# Nanobody recognition of the chaperone modulatory protein CbpM

The target was the chaperone modulatory protein CbpM from Amorphus.

Target sequence: MSYTEDQVVATVETLSVERLRRWVAEGWIIPATGEAVLTFTEIDVARVRLVCHLTDELDVGEEAVPVILSLLDQVHGLRGELKRLAGAIERQPETVRDAIRRELEPDRTG

Starting nanobody, numbered sequentially along the chain: QVQLVETGGGLVQPGGSLRLSCTASGFTVGFNNMTWYRQAPGKQRELVAVISSGDGRTNYTDSVRGRFTISRDNTKNMVYLQMNSLKPEDTAVYYCNVFGNSSWGQGTQVTVSS

In silico complex, binder last:
Amino acid sequence: MSYTEDQVVATVETLSVERLRRWVAEGWIIPATGEAVLTFTEIDVARVRLVCHLTDELDVGEEAVPVILSLLDQVHGLRGELKRLAGAIERQPETVRDAIRRELEPDRTG
Amino acid sequence: QVQLVETGGGLVQPGGSLRLSCTASGFTVGFNNMTWYRQAPGKQRELVAVISSGDGRTNYTDSVRGRFTISRDNTKNMVYLQMNSLKPEDTAVYYCNVFGNSSWGQGTQVTVSS
Repeated sequence: MSYTEDQVVATVETLSVERLRRWVAEGWIIPATGEAVLTFTEIDVARVRLVCHLTDELDVGEEAVPVILSLLDQVHGLRGELKRLAGAIERQPETVRDAIRRELEPDRTG
Repeated sequence: QVQLVETGGGLVQPGGSLRLSCTASGFTVGFNNMTWYRQAPGKQRELVAVISSGDGRTNYTDSVRGRFTISRDNTKNMVYLQMNSLKPEDTAVYYCNVFGNSSWGQGTQVTVSS
């Protein structure tokens, strides 16, 4: 479901509209496209909660938050790509899958 | 080694257009929120545009909204900034980066002047 700006602020108790707008302006949160009204998915709300957790509970300095968010995005991207690759491999004939499995063996030759 | 190489800058008249390109190596563009920043002489570097990893949502600073478009080509590992209706205030060195990265390329100069 999508959330308006006010709904996000109501859902995340330590959050103000001012903080949310600043994070959007700084690129920490990228809302769903909709020029008239900013909307946020449940994934966006989870990201907002993470930023609140990092800044309010863990006292992470503001200059470190973008680094953490970047690393998280990279992990999710890599996991997604591995899942797609694994699916593609599973659709191949057994001979192709066996060849790939053989190439991935860590102790094949000594 | 993360490298970002910006190209496509130049001298253009007000109202003109330019397309900036960013060639990325050492990381995957599609896994990262990619950004364009600009820095005018004597000013701090400012965020101009961002494109999100995955679904490719975009956002822009207010002064360029409606005139600039960020995009990417994940197969070429490239990011672009299409700049239309250019104004003298857009004169700056433009930098591409991964959101959160503190290392910068050399940038590409955009000069909007008659």

All structures were computer models, and all effects on binding were predicted from them rather than measured.

1. The first candidate changed serine 53 to alanine and threonine 58 to arginine, both in CDR2. Predicted binding was essentially unchanged, and the starting design remained the parent. Ser53 had only grazed the target's Asp73, and alanine found no steady partner. Arg58 exchanged a marginal contact with target Ile30 for an equally marginal one with Thr33, so little was given up or gained.

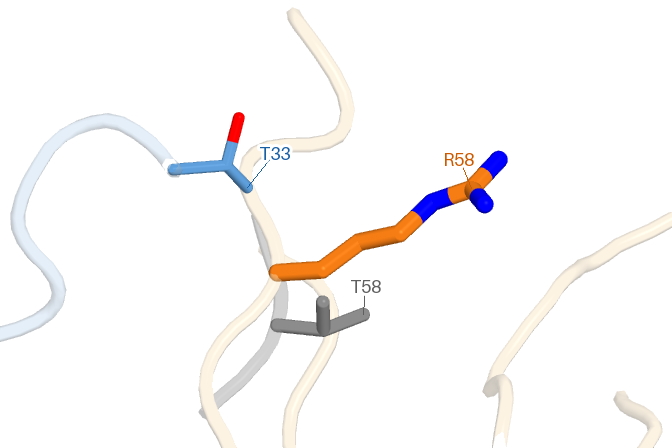
Threonine 58 to arginine near target Thr33, with the old side chain in gray, the new in orange and the target in blue. Each close-up shows one of several predicted models, with close polar atoms joined by dashes; the description keeps to bonds found in a majority of the models.

2. Changing serine 52 to glycine and arginine 57 to aspartate, both in CDR2, was predicted to weaken binding greatly. In the parent, both residues rested on target Ile30. Arg57 also hydrogen-bonded to that residue's backbone, lay against target Pro31 and Ala32, and formed a salt bridge with Asp44. The candidate could not be placed reliably on the target. Putting a negative charge opposite Asp44 was a plausible cause, although glycine may have contributed.

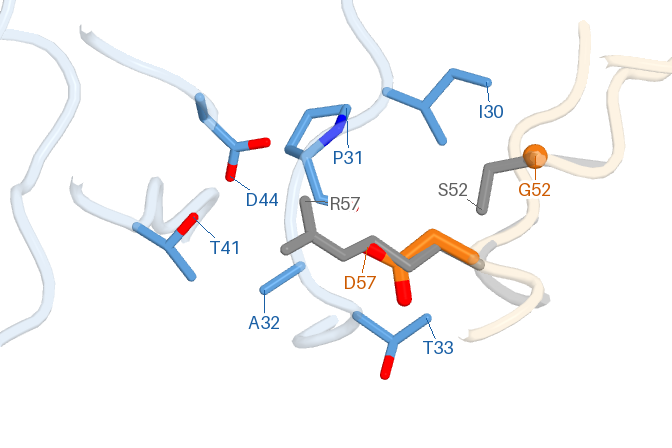
Arginine 57 to aspartate and serine 52 to glycine, overlaid on the parent's pose near target Ile30, Pro31, Ala32 and Asp44.

3. With phenylalanine 31 to histidine in CDR1 and phenylalanine 99 to valine in CDR3, the modelled interaction stayed about as strong, and the parent was kept. His31 preserved the contacts with target Gly77, Leu78 and Glu81 and added Gln74. Phe99 had covered target Gly27, Trp28, Pro66 and Leu69 and hydrogen-bonded through its backbone to Ser70, whereas valine reached only Gly27. The binder's Asn33 also lost its bond to target Asp73, and framework Leu47 left target Glu26. The contacts did not explain why these losses cost so little.

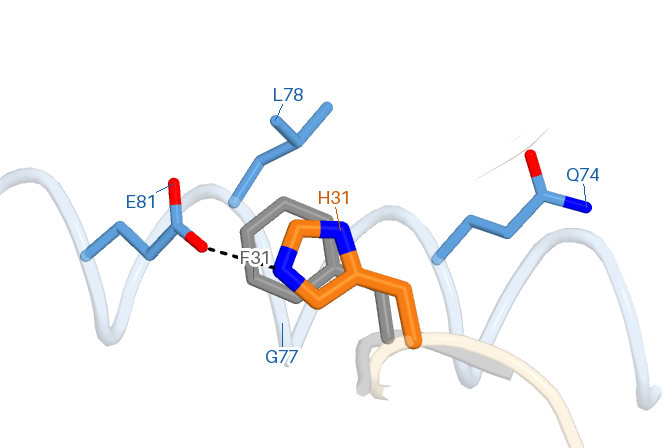
Phenylalanine 31 to histidine beside target Gln74, Gly77, Leu78 and Glu81.

4. Serine 52 to glutamine in CDR2, with valine 98 to threonine in CDR3, gave a large predicted loss. Ser52 had sat against target Ile30, while Val98 had scarcely reached target Ser70. No dependable complex emerged. The longer glutamine may have crowded the site, or the more polar threonine may have unsettled CDR3.

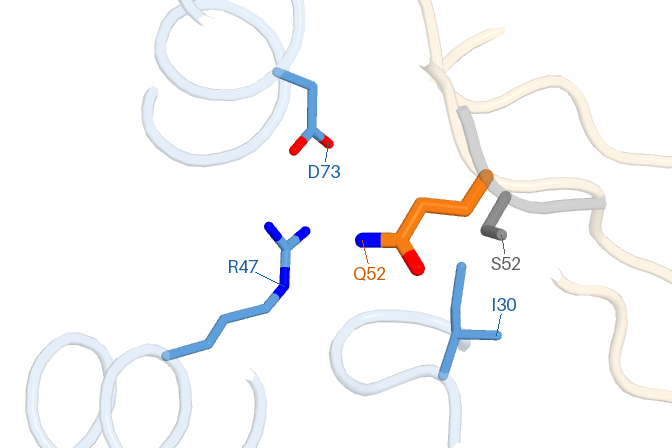
Serine 52 to glutamine near target Ile30, Arg47 and Asp73.

5. The substitutions phenylalanine 31 to tyrosine and arginine 57 to histidine were predicted to weaken binding. Tyr31 left target Leu78 but reached Gly80 and hydrogen-bonded to Arg84, while the binder's Asn32 lost its bond to target Gln74. His57 touched only target Ala32. Shorter than arginine and mostly uncharged, it made neither the salt bridge nor the backbone hydrogen bond, which probably outweighed anything tyrosine added.

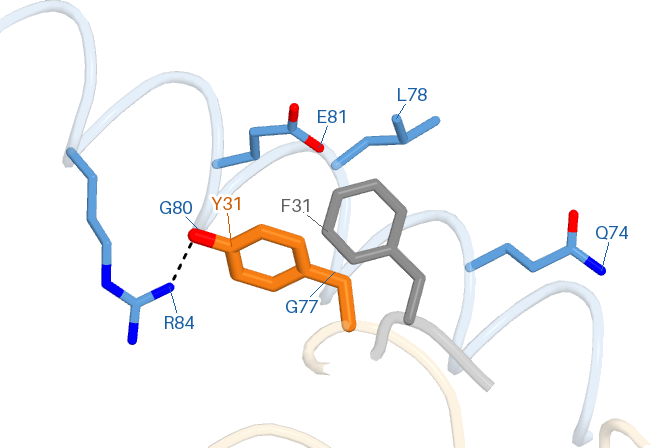
Phenylalanine 31 to tyrosine among target Gly77, Leu78, Gly80, Glu81 and Arg84.

6. Two CDR1 substitutions, threonine 28 to asparagine and phenylalanine 31 to asparagine, made the modelled interaction stronger, and this candidate became the parent. Thr28 had lacked a steady partner, but Asn28 hydrogen-bonded to target Glu81. Asn31 bonded to the same glutamate and still lay against target Gly77, though no longer against Leu78. Amides are good hydrogen-bond donors to a carboxylate, and this pairing apparently suited the site better than aromatic packing. Neither substitution could be credited alone.

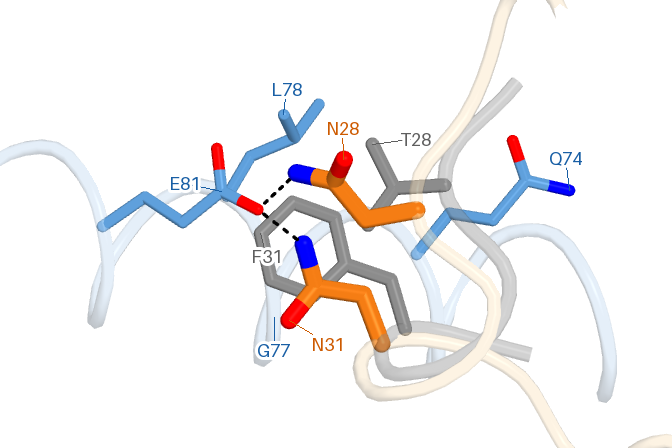
Phenylalanine 31 to asparagine and threonine 28 to asparagine, with target Gln74, Gly77, Leu78 and Glu81.

7. Arginine 57 to phenylalanine and asparagine 59 to isoleucine, both in CDR2, brought a steep predicted loss, and the binder's position became uncertain. Asn59 had only skimmed target Val24 and Pro31, whereas Arg57 had held target Asp44 and the backbone of Ile30. A phenyl ring can reproduce neither polar interaction, making the removal of arginine the likelier cause.

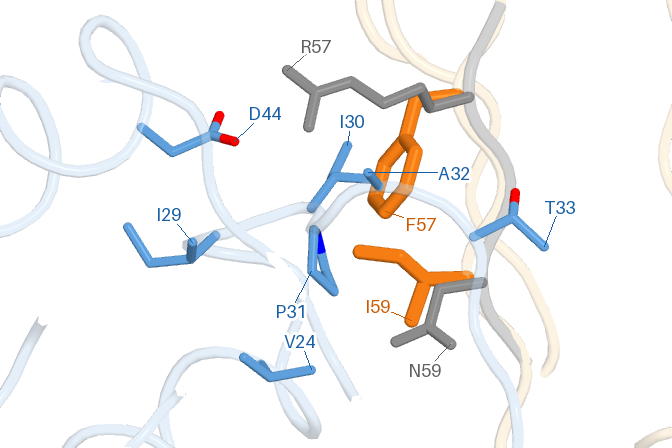
Arginine 57 to phenylalanine and asparagine 59 to isoleucine, superimposed on the parent's pose near target Val24, Ile30, Pro31 and Asp44.

8. The next candidate combined asparagine 33 to aspartate in CDR1 with phenylalanine 99 to leucine, and its computed binding was far weaker. No trustworthy arrangement of the two proteins was found. Asn33 had touched target Ile30 and hydrogen-bonded to Asp73, so aspartate may have set two negative charges against each other. Leucine also offered less surface to the patch around target Trp28 and Pro66.

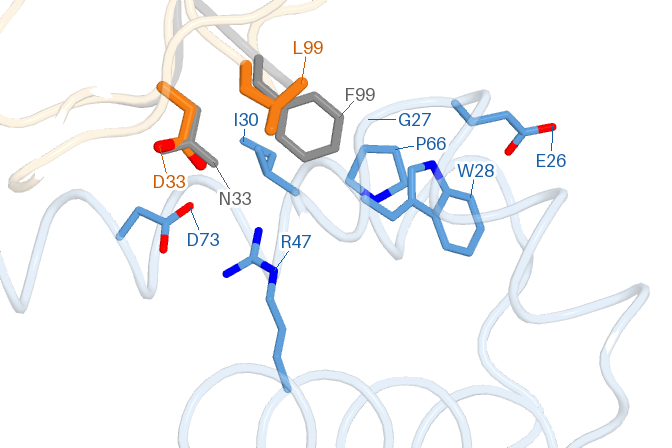
Phenylalanine 99 to leucine and asparagine 33 to aspartate, placed on the parent's pose near target Trp28, Ile30, Pro66 and Asp73.

9. When serine 52 to aspartate was paired with phenylalanine 99 to methionine, the modelled interaction became much weaker. Asp52 still met target Ile30. Met99 retained target Pro66 and the backbone bond to Ser70 but gave up Gly27, Trp28 and Leu69. Elsewhere, the binder's Asn28 lost its bond to target Glu81, and its Asn33 left target Ile30. Since the smaller valine had been tolerated at 99, reduced packing there seemed an incomplete explanation, and the new charge or the more distant losses may have mattered.

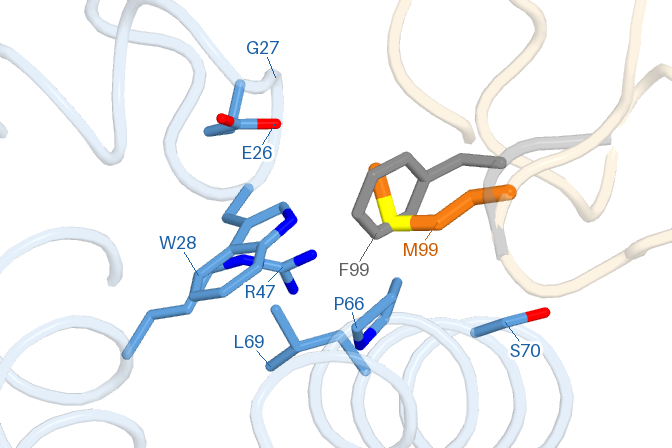
Phenylalanine 99 to methionine beside target Gly27, Trp28, Pro66, Leu69 and Ser70.

10. Asparagine 32 to threonine in CDR1, together with phenylalanine 99 to glutamine, was predicted to strengthen binding, and both were carried forward. Where Asn32 had only brushed target Gln74, threonine settled against it and hydrogen-bonded to Ser70. Gln99 kept its own backbone bond to target Ser70 and replaced aromatic packing with a hydrogen bond to the backbone of Gly27. The binder's Asn31 gained a backbone-to-backbone bond with target Gln74, although its Asn33 lost hold of target Ile30 and Asp73. The new polar contacts appeared to more than repay these losses.

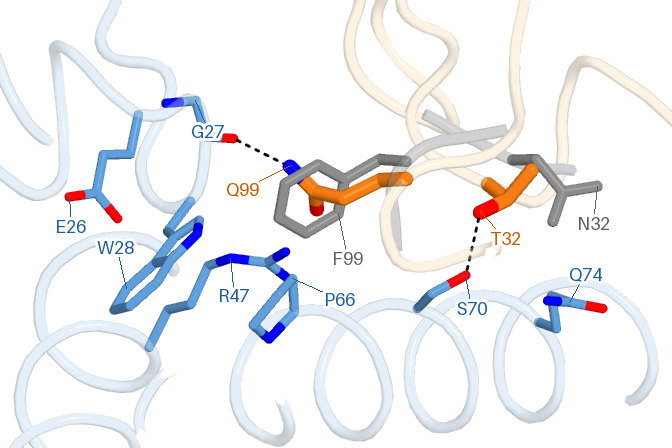
Phenylalanine 99 to glutamine and asparagine 32 to threonine, with target Gly27, Trp28, Ser70 and Gln74.

11. Substituting asparagine 31 to tyrosine and, in CDR3, glycine 100 to alanine produced a large predicted loss. Tyr31 added packing against target Gln74 and Leu78, and Ala100 firmed up a faint contact with target Val67. However, binder positions 28 and 31 both stopped bonding to target Glu81, and Gln99 lost its backbone bond to target Ser70. Extra packing seemed a poor exchange for these hydrogen bonds.

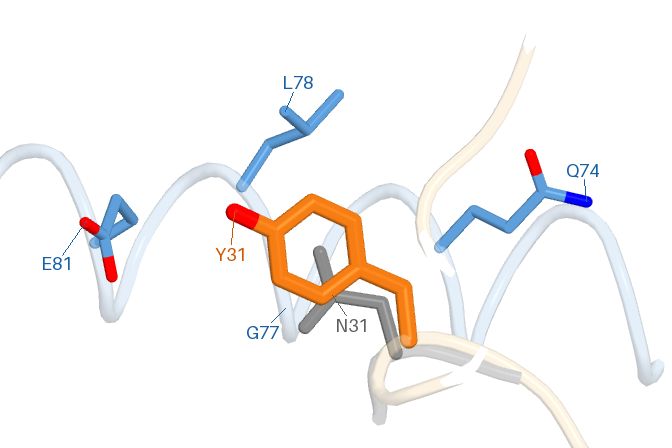
Asparagine 31 to tyrosine against target Gln74, Gly77, Leu78 and Glu81.

12. Asparagine 31 to leucine, with the reversion of threonine 32 to asparagine, was expected to weaken binding severely. Leu31 lay on target Gly77 and Leu78 but had no side-chain donor for Glu81, and the binder's Asn28 lost that partner too. Asn32 hydrogen-bonded to target Gln74 instead of Ser70. The result again suggested that engaging the glutamate mattered.

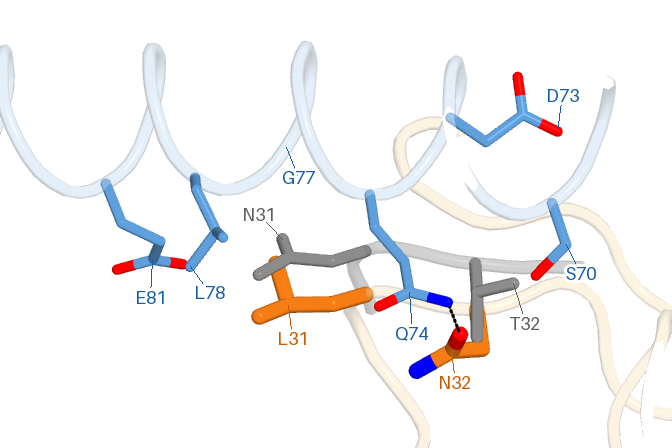
Asparagine 31 to leucine and threonine 32 to asparagine, with target Ser70, Gln74, Gly77, Leu78 and Glu81.

13. Threonine 32 to proline and serine 53 to alanine yielded a predicted gain, making this candidate the parent. Pro32 stayed against target Gln74 without the bond to Ser70, and Ala53 nestled against target Asp73, which serine had hardly reached. The binder's Asn31 traded its backbone bond with target Gln74 for packing. Proline may have helped by stiffening CDR1. Ala53 had brought no evident benefit in the first candidate, but the different background left its share here unresolved.

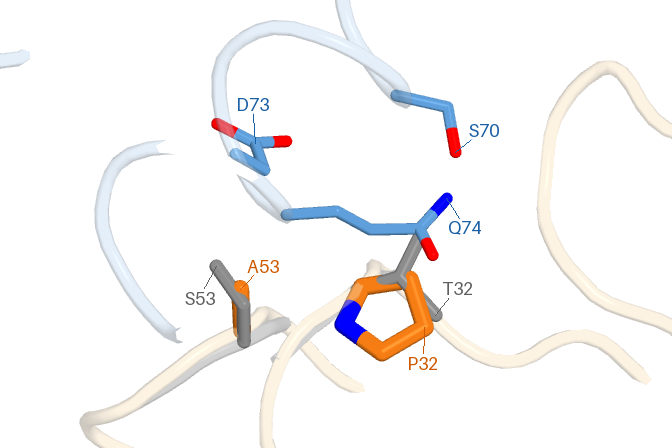
Threonine 32 to proline and serine 53 to alanine beside target Ser70, Asp73 and Gln74.

14. With proline 32 to tyrosine and, in CDR2, valine 50 to phenylalanine, predicted binding fell sharply. Pro32 had fitted against target Gln74 and Val50 against target Ile30, but the candidate had no well-defined binding mode. Either aromatic ring may have been too bulky for the space that a compact side chain had filled.

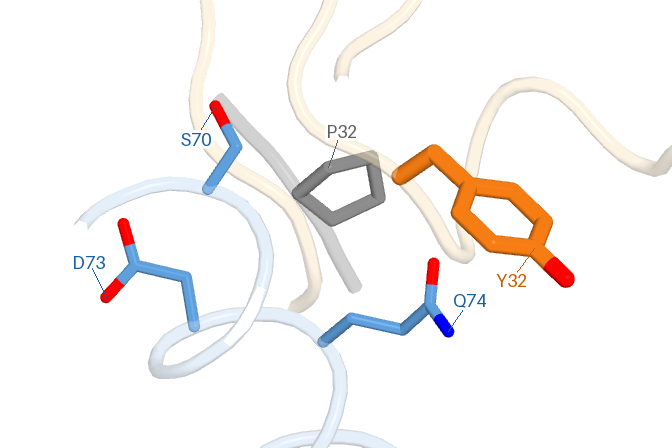
Proline 32 to tyrosine near target Ser70, Asp73 and Gln74.

15. The pairing of asparagine 31 to leucine with arginine 57 to tyrosine left the modelled interaction far weaker, and the complex was too uncertain for contacts to be assigned. Leucine could not supply Asn31's hydrogen bond to target Glu81, nor tyrosine Arg57's salt bridge to target Asp44. Depriving both acidic residues of these partners was a reasonable explanation.

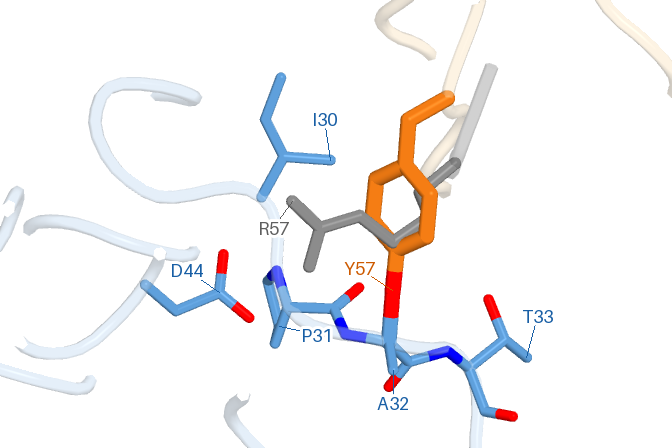
Arginine 57 to tyrosine near target Ile30, Pro31, Ala32 and Asp44.

16. Asparagine 31 to tyrosine and glutamine 99 to tyrosine were together predicted to weaken binding greatly. Yet Tyr31 kept a hydrogen bond to target Glu81 and reached Leu78. Tyr99 preserved the bonds to target Gly27 and Ser70, added one to the backbone of Glu26, and covered Gly27, Trp28 and Pro66. These contacts did not account for the outcome, and the main visible cost was the broken bond between binder Asn28 and target Glu81.

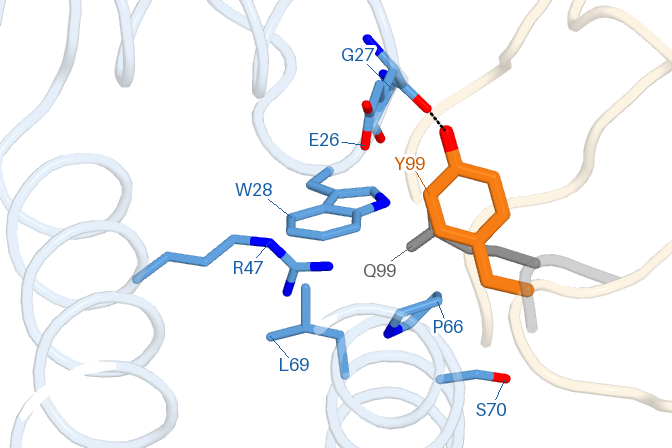
Glutamine 99 to tyrosine among target Glu26, Gly27, Trp28, Pro66 and Ser70.

17. In CDR2, valine 50 to leucine and asparagine 59 to alanine led to a large predicted loss. Leu50 kept target Ile30 and extended to Gly27, while Ala59 gave up fleeting contacts with target Val24 and Ile30. Framework Leu47 came away from target Glu26. The longer side chain at 50 may have displaced its surroundings, but such modest changes did not readily explain the size of the effect.

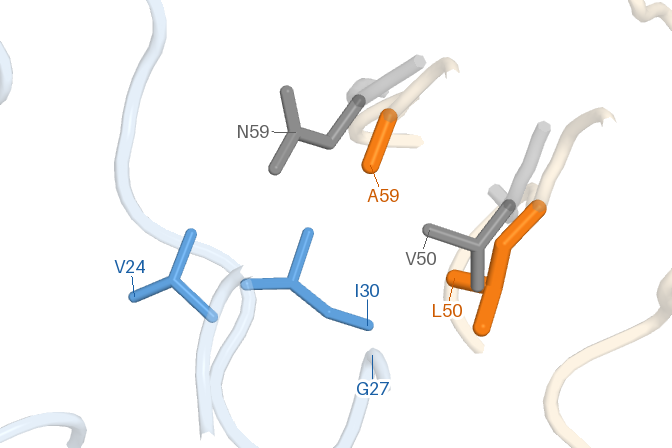
Valine 50 to leucine and asparagine 59 to alanine, with target Val24, Gly27 and Ile30.

18. Changing asparagine 28 to methionine in CDR1 and isoleucine 51 to arginine in CDR2 made computed binding much weaker. Asn28 had bonded to target Glu81 and Ile51 had lightly touched target Ile30, but neither replacement held a steady contact. The binder's Val29 now met target Leu78, while its Asn31 lost target Gln74, Gly77 and Glu81. CDR1 appeared to have shifted, whether through loss of the amide or because arginine disturbed a position that usually faces into the nanobody's fold.

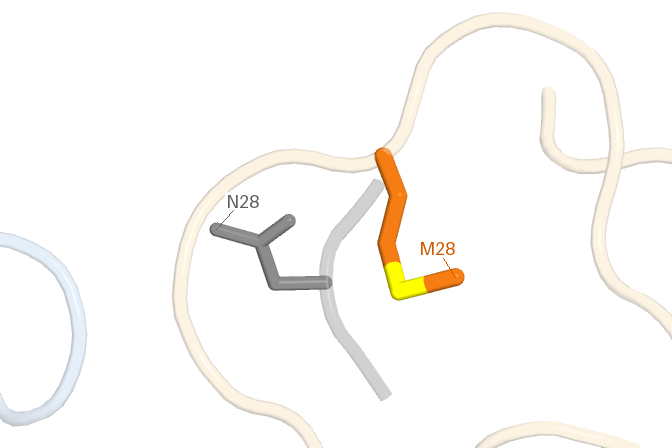
Asparagine 28 to methionine, with the parent laid onto the candidate's pose and no target residue drawn.

The best design was candidate 13, which was predicted to bind far more strongly than the starting nanobody and had a confidently modelled interface. Relative to the start, it carried threonine 28 to asparagine, phenylalanine 31 to asparagine, asparagine 32 to proline, serine 53 to alanine and phenylalanine 99 to glutamine.

Final sequence: QVQLVETGGGLVQPGGSLRLSCTASGFNVGNPNMTWYRQAPGKQRELVAVISAGDGRTNYTDSVRGRFTISRDNTKNMVYLQMNSLKPEDTAVYYCNVQGNSSWGQGTQVTVSS

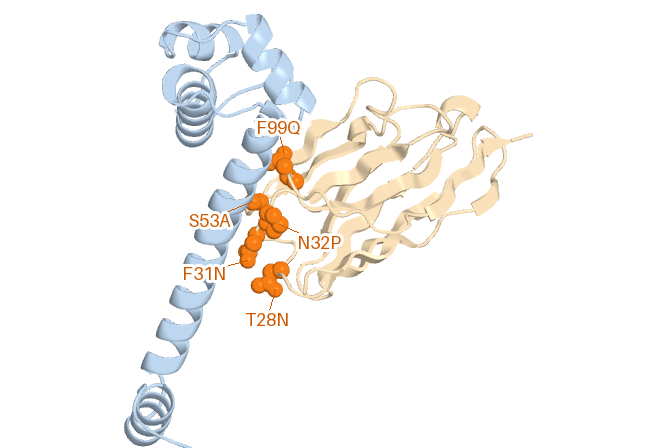
The whole final complex, with the target in pale blue, the binder in pale orange and side chains that differ from the start as orange spheres.

For this target, the predictions favored well-placed hydrogen-bond donors supported by compact packing. In CDR1, they preferred asparagines at 28 and 31, sharing target Glu81, and proline at 32 against target Gln74. In CDR2, they favored the long, positively charged Arg57, which linked target Asp44 and the Ile30 backbone. The small Val50 and Ser52 fitted against target Ile30, Ala53 met target Asp73, and framework Leu47 rested on target Glu26. In CDR3, the preferred design used glutamine at 99, bonding to the backbone of target Gly27 and, through its own backbone, to Ser70.

The predictions disfavored every candidate that replaced Arg57 or Ser52, enlarged Val50, or broke the bond from Asn28 to target Glu81. They also went against leucine or tyrosine at 31, tyrosine at 32 or 99, and an acidic residue at 33 facing target Asp73. Because substitutions were always made in pairs, these preferences were best supported where several candidates agreed, as at binder positions 31, 52 and 57.